A phenylalanine in a loop of the target, a stage 0 sporulation protein A homolog from Lachnospiraceae, stood out at this binding site because it offered a partner both a hydrophobic side chain and a backbone available for hydrogen bonding. A 64-residue minibinder was modelled against this loop and the helix beside it. All structures here were computed, and every effect on binding came from a calculated assessment of the interface rather than from an experiment.

Target sequence: MSDIIIAFPNPGDSKVLRSILIKNGYSIVGVVASGAKAINLCDDIDYGIVICAYQLGDMQYMELSENINESCELLLICSPNKLNEPLSENINFLPMPFKVTELVKKVGEISDKLYYERKRKKKQTERGSKNFLTIQRAKELLIKYKKMTEPQAHKYLQSSSMKNGDTIISTAKKICLLYGGKE

Starting binder sequence: NPKKFGTPEQRAEEARKEVLMERYWALYFELLERGATDPDFQFLDDKTVPEMEAAIAKLEKALQ

Structure prediction before any mutation:
């Protein structure tokens, strides 16, 4: 479930959007009338949706889109006739007028996108951290059991990987298997 | 500055539009609380008075 920031100049319109989204189970982190405040709120959350008007008191939607946290998605709501150019790929759009069901569907689609991006990034970060520790362990084993210095262990991993057509992490895993049982 | 606030005619039109916008939101919230309809919502800030009145009339009819 994604956190939502509502960035609209008119408080009545903001109240309508907030009411619809709360009723549908979304958490509203903030309701603001300026892009600067929306940007600040985005810096405090990881995966959020900024729902905005075409024009805020201090900026238009495009400047807002360029300055929000990359982990946040932008949803623009405006009349299509205000758009002079195609929207960039990173801007989601809901044309006005809209029905409650259309708003909820669009927000749900964006929320699902953020959920899968969050899971993919977490998995990639965990893999990167695990790989670093495996390489360090392989070097420690080479130093201990093969009497290498650290530079020698480093070079050994690189040379063995090139010789076998393997990644350094694959070579390191093989070394951990070979020597890890002798502990 | 008088130009920042507009002429008396411009101020009267803006006050009229504010009244119409408040009525539109009130009607829309009433429809939302009924829960049985899926009414269109639109932002009125760039609409003419006749366009605002037409949008209001549509919501009034939906509440009947």
């Amino acid at each position: 479930m994604s956190d939502i920031i509502i960035a609209f100049p008119n408080p009545g319109d903001s109240k309508v959007l907030r009411s619809i989204l709360i009723k549908n189970g979304y958490s509203i982190v903030g309701v603001v009338a300026s892009g600067a405040k929306a940007i600040n709120l985005c810096d405090d959350i990881d995966y959020g949706i900024v729902i905005c008007a075409y024009q805020l008191g201090d900026m238009q939607y495009m400047e807002l889109s360029e300055n929000i946290n990359e982990s946040c998605e932008l949803l623009l709501i405006c009349s299509p006739n205000k758009l002079n150019e195609p929207l960039s790929e990173n801007i989601n759009f809901l044309p006005m007028p809209f029905k409650v069901t259309e708003l909820v569907k669009k927000v749900g689609e964006i929320s699902d996108k953020l959920y899968y991006e969050r899971k993919r990034k977490k998995k990639q970060t965990e893999r990167g951290s695990k790989n670093f520790l495996t390489i360090q362990r392989a070097k420690e084993l080479l130093i201990k059991y093969k009497k290498m210095t650290e530079p020698q262990a480093h070079k050994y991993l690189q040379s063995s990987s090139m010789k076998n057509g393997d990644t350094i992490i694959s070579t390191a895993k093989k070394i951990c298997l070979l020597y890890g049982g002798k502990e | 500055n008088p130009k920042k606030f507009g002429t008396p005619e411009q101020r009267a039109e803006e006050a009229r539009k504010e009244v119409l916008m408040e009525r539109y939101w009130a009607l829309y919230f009433e429809l939302l609380e009924r829960g049985a309809t899926d009414p269109d919502f639109q932002f009125l800030d760039d609409k003419t008075v006749p366009e605002m009145e037409a949008a209001i009339a549509k919501l009034e009819k939906a509440l009947q």

The binder began with two contact regions. Its first helix laid W25, Y28, F29 and L32 along the target surface running from N10 to I20. A binder loop, including D38, D40, F41, Q42 and F43, followed the target from M96 to T101, and binder F41 paired its backbone with that of the phenylalanine, target F98. Farther along, binder D46 formed a salt bridge with target K82. Each trial altered the running best, initially this design, and was compared with it.

## Trial 1: Y28D/D40G

Together, Y28D and D40G made the modelled interaction much weaker. In the binder helix, Y28 had rested against target V16, while D40 in the loop had contacted target P97 and formed a salt bridge with K99. The variant could not be placed reliably on the target, so its contacts were unknown. A carboxylate is a poor partner for valine, and glycine removes the charge while making a loop more flexible. Either change could have been responsible, and neither was kept.

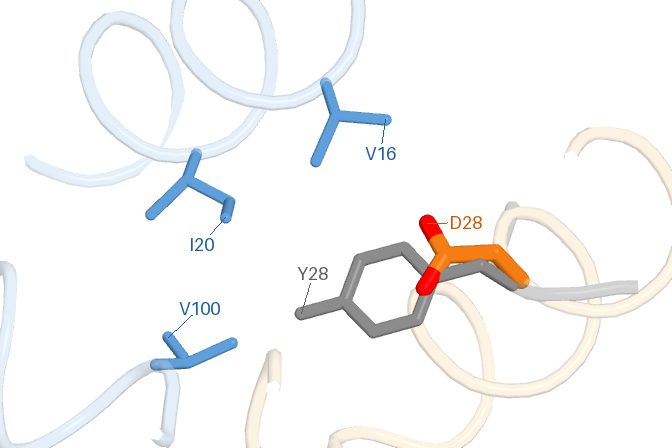
Y28D near target V16, I20 and V100, with the variant laid onto the earlier pose, the old side chain in gray, the new one in orange and target residues in blue. Here and below, any dashes link polar atoms that lie close in one sampled model; the description keeps to bonds found in a majority of the models.

## Trial 2: Q42H

Q42H was predicted to be severely damaging. The binder's loop glutamine had lain against target P97, and with histidine no dependable pose emerged. A rigid imidazole may have fitted beside the proline less easily than a flexible glutamine, although the one known contact hardly explained so large a loss. Q42 stayed.

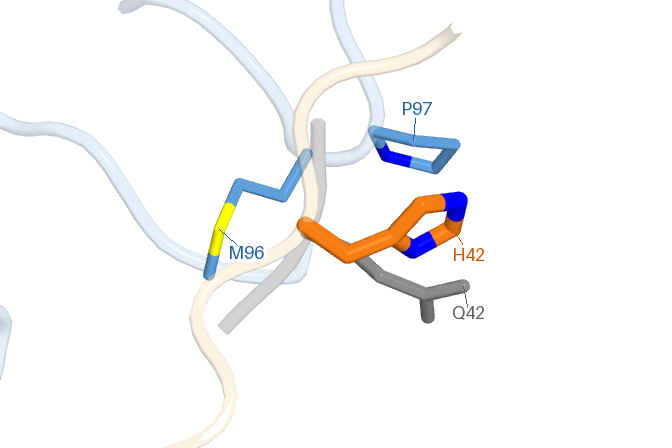
Q42H beside target M96 and P97.

## Trial 3: L32E/F43H

The modelled interaction weakened sharply with L32E/F43H. Binder L32 had covered target I20, and F43 had reached from the loop into a mostly hydrophobic patch made of target F8, I77 and M96, with D13 alongside. The variant's position on the target was uncertain. Both substitutions put polar groups where nonpolar surfaces had met, and burying such groups costs them their hydrogen bonds to water. That was a plausible cause, though the blame could not be divided, and the pair was discarded.

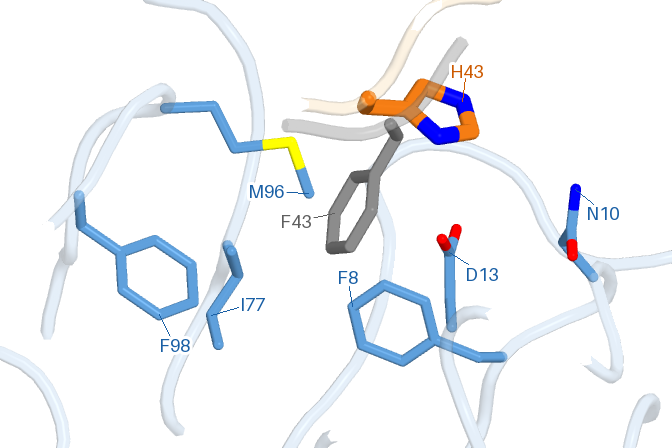
F43H with target F8, N10, D13, I77, M96 and F98.

## Trial 4: D38P

Proline in the binder loop, D38P, was predicted to be damaging. The aspartate had contacted target K99 and T101, hydrogen bonding to T101 and to the backbone of V100 and T101. No trustworthy arrangement was found for the variant. Proline lacks both the carboxylate and a backbone NH, and its ring restricts the chain, so the loss may have reflected altered loop geometry as much as missing bonds. The running best kept D38.

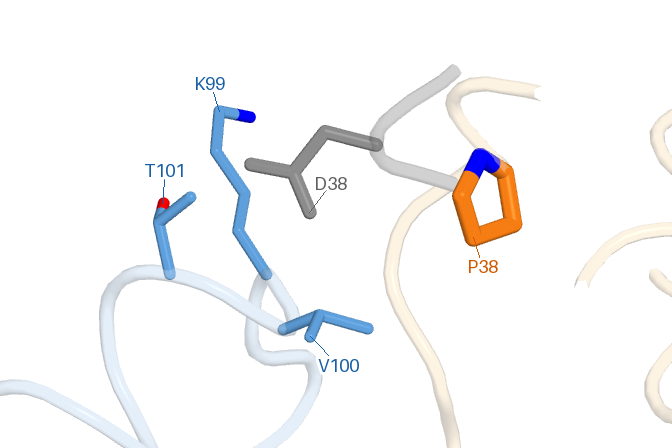
D38P next to target K99, V100 and T101.

## Trial 5: F41W

With F41W, the modelled interaction became far weaker. Binder F41 had fitted against target D13, V16 and F98, where the target's helix and loop came together, while also making the backbone hydrogen bond to F98. The tryptophan variant had no reliable pose. Its fused rings were probably too broad for this space, and displacing the residue would have endangered the backbone pairing too. The substitution was dropped.

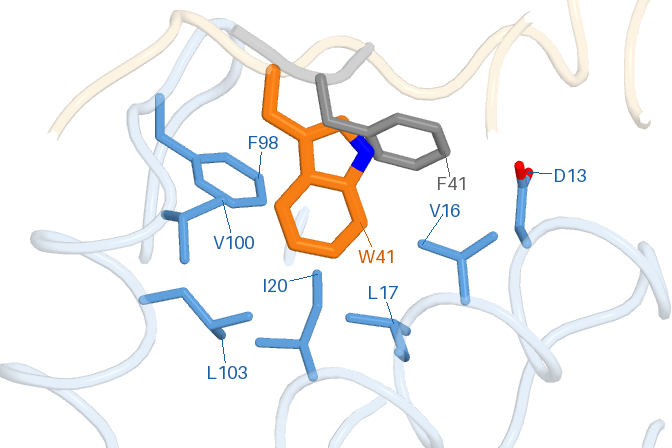
F41W among target D13, V16, L17, I20, F98, V100 and L103.

## Trial 6: F29N

F29N was also predicted to be highly damaging. From the binder helix, F29 had lain across target K15, V16 and S19, whereas the asparagine variant could not be positioned with confidence. Valine and the hydrocarbon stem of lysine offer a nonpolar surface that a short amide would cover poorly. Asparagine is also unfavorable in helices, which may have added to the cost. F29 was retained.

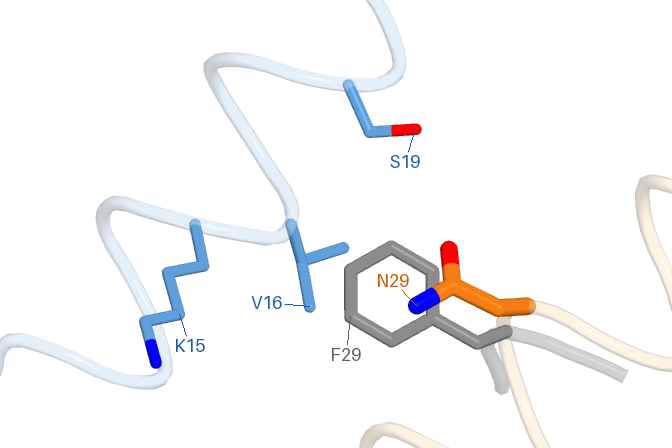
F29N facing target K15, V16 and S19.

## Trial 7: P39L

A large weakening of the modelled interaction followed P39L. Binder P39 had only grazed target F98, K99 and V100, yet the leucine variant yielded no credible placement. Such light contacts did not account for the result. The position lay between D38 and D40, so an indirect effect on how the loop presented its neighbors was possible. Leucine was not adopted.

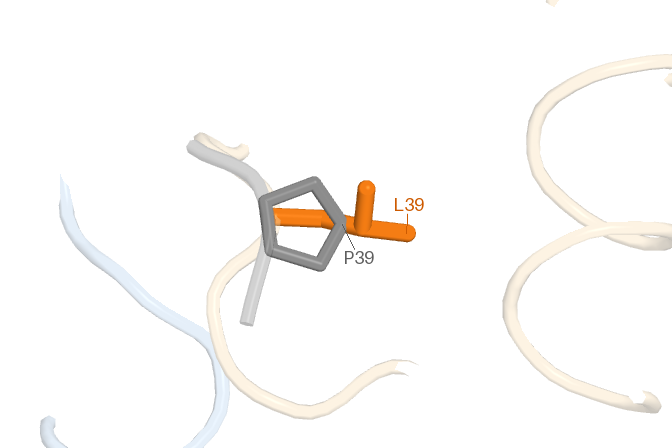
P39L, with no target residue close enough to be drawn.

## Trial 8: P39D

Aspartate at the same position, P39D, was predicted to be very damaging. Again the bound arrangement was uncertain, leaving nothing to compare with proline's faint contacts at target F98 to V100. The substitution created a run of three aspartates in the binder loop, whose mutual repulsion might have disturbed its shape. The starting design remained the running best.

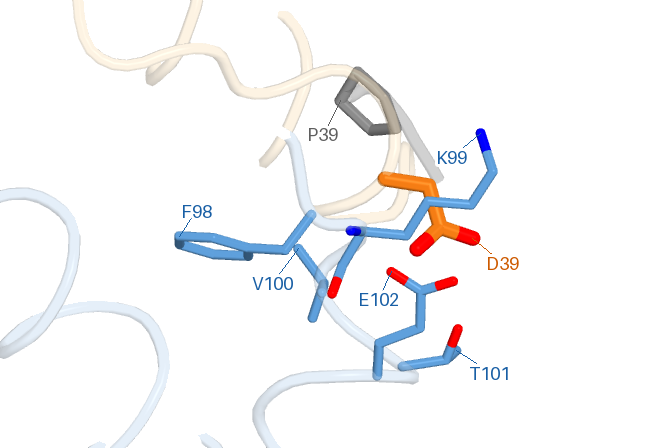
P39D, with the variant laid onto the earlier pose, near target F98, K99, V100, T101 and E102.

## Trial 9: W25R/F43N

The combination W25R/F43N weakened the modelled interaction. In the binder helix, W25 had contacted target N10 and G12 and hydrogen bonded to D13. Arginine preserved those contacts and formed a salt bridge with D13. In the loop, however, N43 touched only target M96, losing the phenylalanine's contacts with F8, D13 and I77.

Elsewhere, binder E33 gained a hydrogen bond to target S19 and F41 reached target M96. The likeliest reading was that these additions failed to repay the emptying of the hydrophobic patch, although neither substitution was tested alone. Both were set aside.

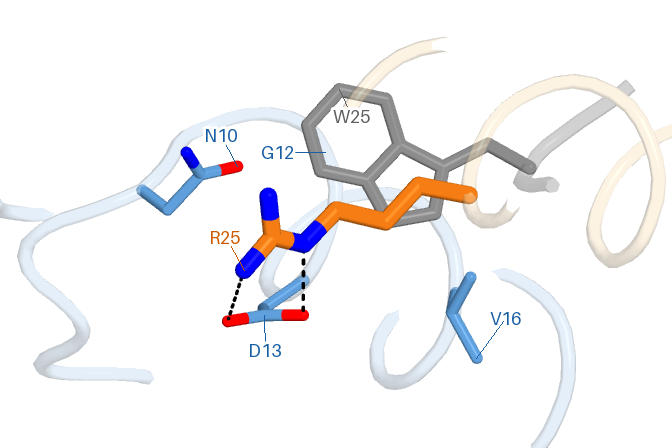
W25R with target N10, G12, D13 and V16.

## Trial 10: F41Y

F41Y made the modelled interaction stronger. The binder's tyrosine kept the packing against target D13, V16 and F98, as well as the backbone pairing with F98, and added a hydrogen bond to D13. Binder F43 also came into contact with target F98.

Unlike tryptophan, tyrosine retains the width of the phenyl ring and simply extends it with a hydroxyl. That group probably helped by giving the target's carboxylate a partner without disrupting the existing fit. This variant became the running best.

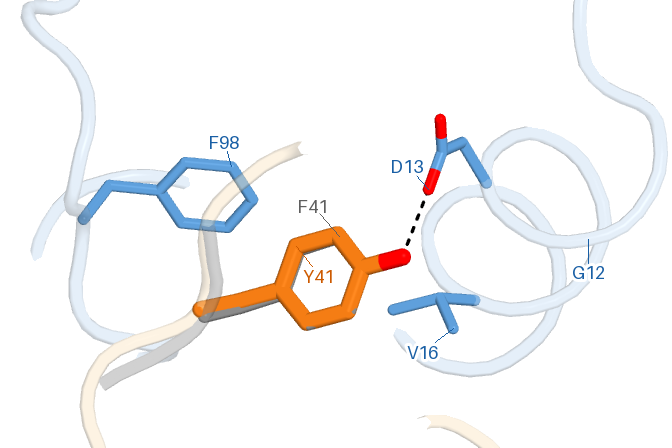
F41Y with target G12, D13, V16 and F98.

## Trial 11: L32Q/D40S

L32Q/D40S was predicted to be damaging. Glutamine in the binder helix gave up leucine's packing on target I20 and merely brushed V100. Serine in the loop lost the salt bridge to target K99 and kept only glancing contact with P97, F98 and K99. A backbone hydrogen bond between binder D38 and target K99 disappeared as well. Hydrophobic cover and charge pairing were thus lost together, and their separate costs were unknown. The running best kept L32 and D40.

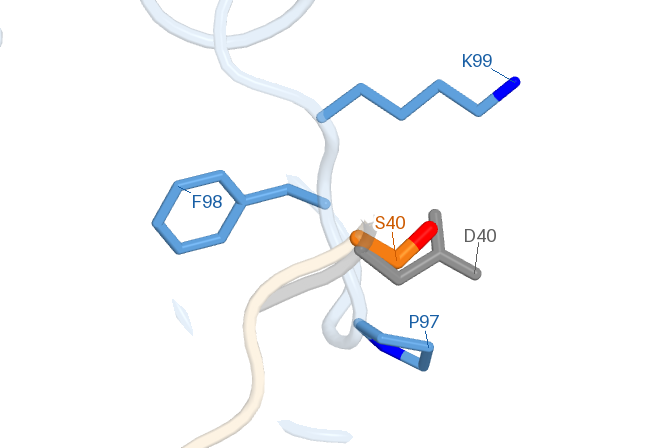
D40S beside target P97, F98 and K99.

## Trial 12: W25Q

W25Q was predicted to be tolerated, with essentially no change. Tryptophan had packed against target N10 and G12 and hydrogen bonded to D13. The smaller glutamine still met G12 and hydrogen bonded to both N10 and D13. Its amide apparently made up for the lost ring, suggesting that this polar part of the target did not require an aromatic partner. With no clear gain, the running best retained W25.

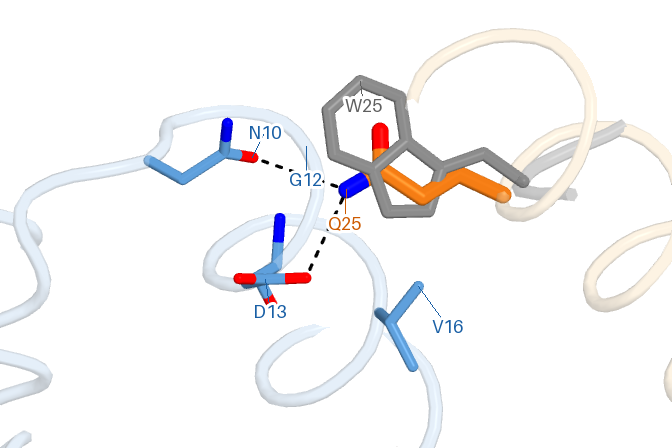
W25Q near target N10, G12, D13 and V16.

## Trial 13: P39I

The modelled interaction grew stronger with P39I. Isoleucine itself only skimmed target F98 and K99, much as proline had, and the notable changes lay nearby. Binder T37 now packed against target V100 and paired with its backbone, while binder D38 lost its hydrogen bonds to target K99, V100 and T101.

The benefit therefore seemed to come from a rearranged loop. Isoleucine branches at its first side-chain carbon and favors extended backbones, which might explain the contrast with leucine. However, leucine had been tried before Y41 was present, so the comparison was imperfect. I39 joined Y41 in the running best.

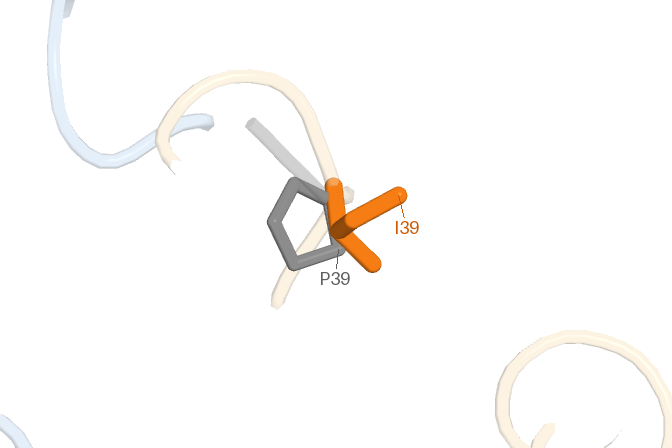
P39I, with no target residue near enough to appear.

## Trial 14: W25Q/F29L

Two substitutions in the binder helix, W25Q/F29L, were predicted to be advantageous. Q25 again hydrogen bonded to target N10 and D13, and this time packed on V16 as well as G12. L29 covered target K15 and V16, just as F29 had in the running best. The backbone bond between binder T37 and target V100 was lost.

Unlike asparagine, leucine kept position 29 hydrophobic and suited a helix. The earlier neutrality of W25Q hinted that leucine contributed, but F29L was never tried alone, and the two smaller side chains may have worked together. Both were carried forward.

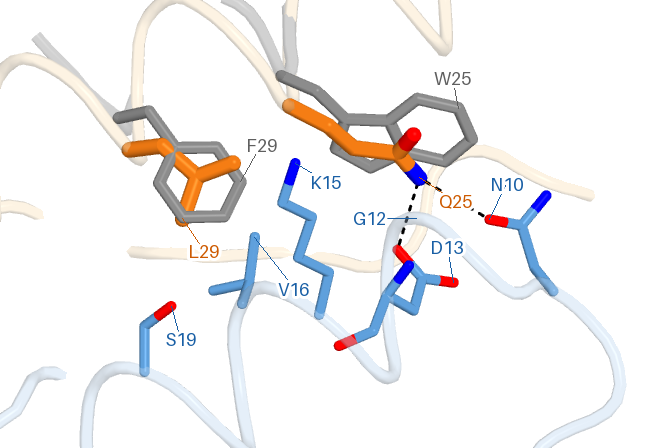
W25Q/F29L with target N10, G12, D13, K15, V16 and S19.

## Trial 15: F5N

F5N left the modelled interaction about the same. Position 5 lay in a loop near the binder's amino terminus, and neither residue made persistent contact with the target. That probably explained why an exchange so damaging in the predictions at position 29 mattered little here. F5 remained.

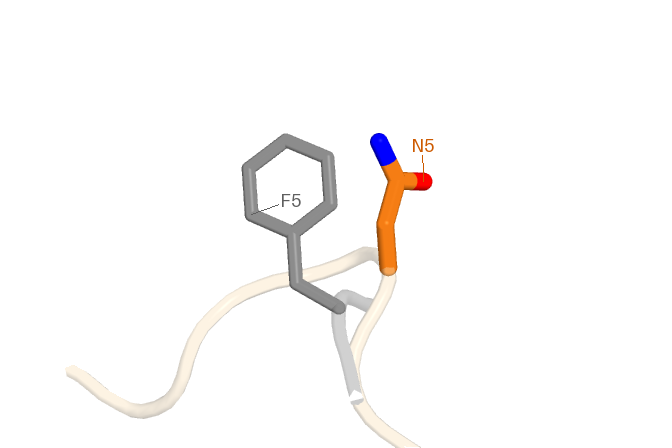
F5N, with no target residue within drawing range.

## Trial 16: D40E

Lengthening the binder's acidic side chain, D40E, was predicted to be tolerated. Aspartate had contacted target P97 and formed a salt bridge with K99. Glutamate packed along P97, F98 and K99 without that salt bridge. Broader contact may have offset the lost pairing, so the bridge itself appeared dispensable. The running best kept D40.

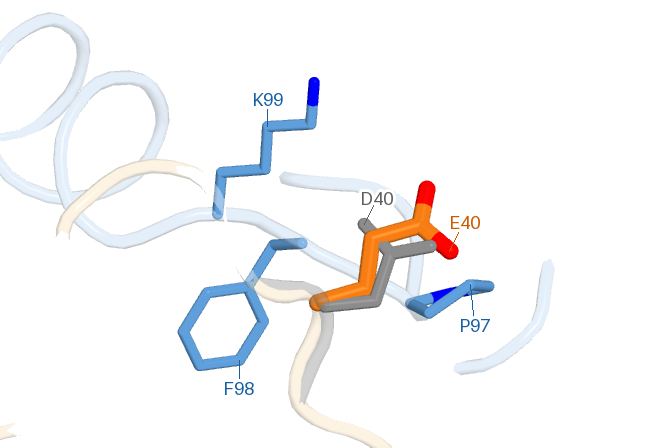
D40E alongside target P97, F98 and K99.

## Trial 17: D38E/I39T

D38E/I39T made no appreciable difference to the modelled interaction. Binder D38 had by now retained only slight contact with target K99, whereas the longer glutamate hydrogen bonded to T101. Threonine, branched like isoleucine, stayed at the fringe of target F98 and K99, and binder T37 recovered its backbone bond to target V100. The added bonds brought no net gain, perhaps because they replaced similar bonds to water. Neither substitution was kept.

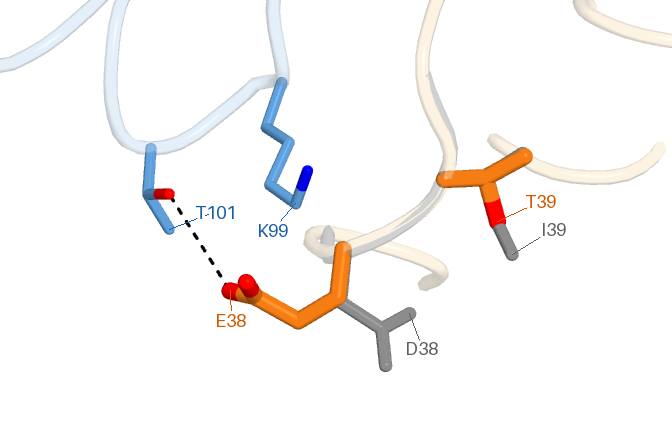
D38E/I39T near target K99 and T101.

## The final design and what the target favored

The best design overall was that of trial 14, carrying W25Q/F29L/P39I/F41Y. Its interface was modelled with confidence, and its predicted interaction was much stronger than that of the starting design.

Final binder sequence: NPKKFGTPEQRAEEARKEVLMERYQALYLELLERGATDIDYQFLDDKTVPEMEAAIAKLEKALQ

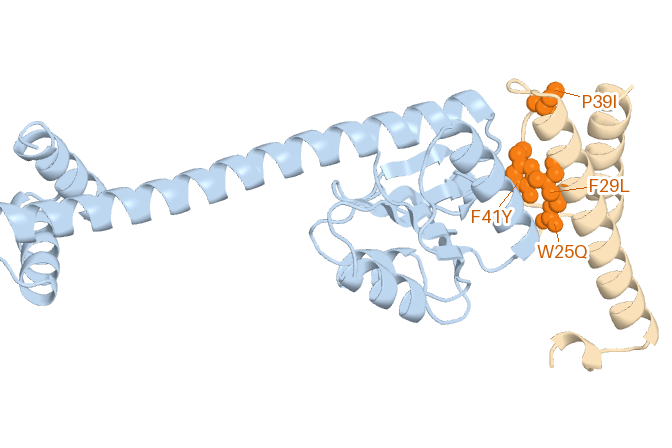
The whole final complex, with the target in pale blue, the binder in pale orange and the side chains that differ from the start as orange spheres.

The predictions favored a binder loop anchored by two aromatic residues. At binder position 41, tyrosine combined packing on target V16 and F98 with a hydrogen bond to D13 and backbone pairing with F98. At position 43, phenylalanine covered target F8, I77 and M96. Around them, the calculations supported glutamine at 42 against target M96 and P97, and either acidic residue at 40 near K99. Isoleucine at 39 seemed to act through loop shape, with threonine tolerated there alongside E38.

On the binder helix, the preferred pattern was a hydrogen-bonding side chain at 25 for target N10 and D13, followed by hydrophobic cover for V16 and I20 from Y28, L29 and L32. The predictions argued against tryptophan at 41, histidine at 42, proline at 38, asparagine at 29, and leucine or aspartate at 39, the last two tested only in the starting design. They also disfavored polar replacements at 28, 32 and 43 and very small residues at 40, although that evidence came entirely from paired substitutions.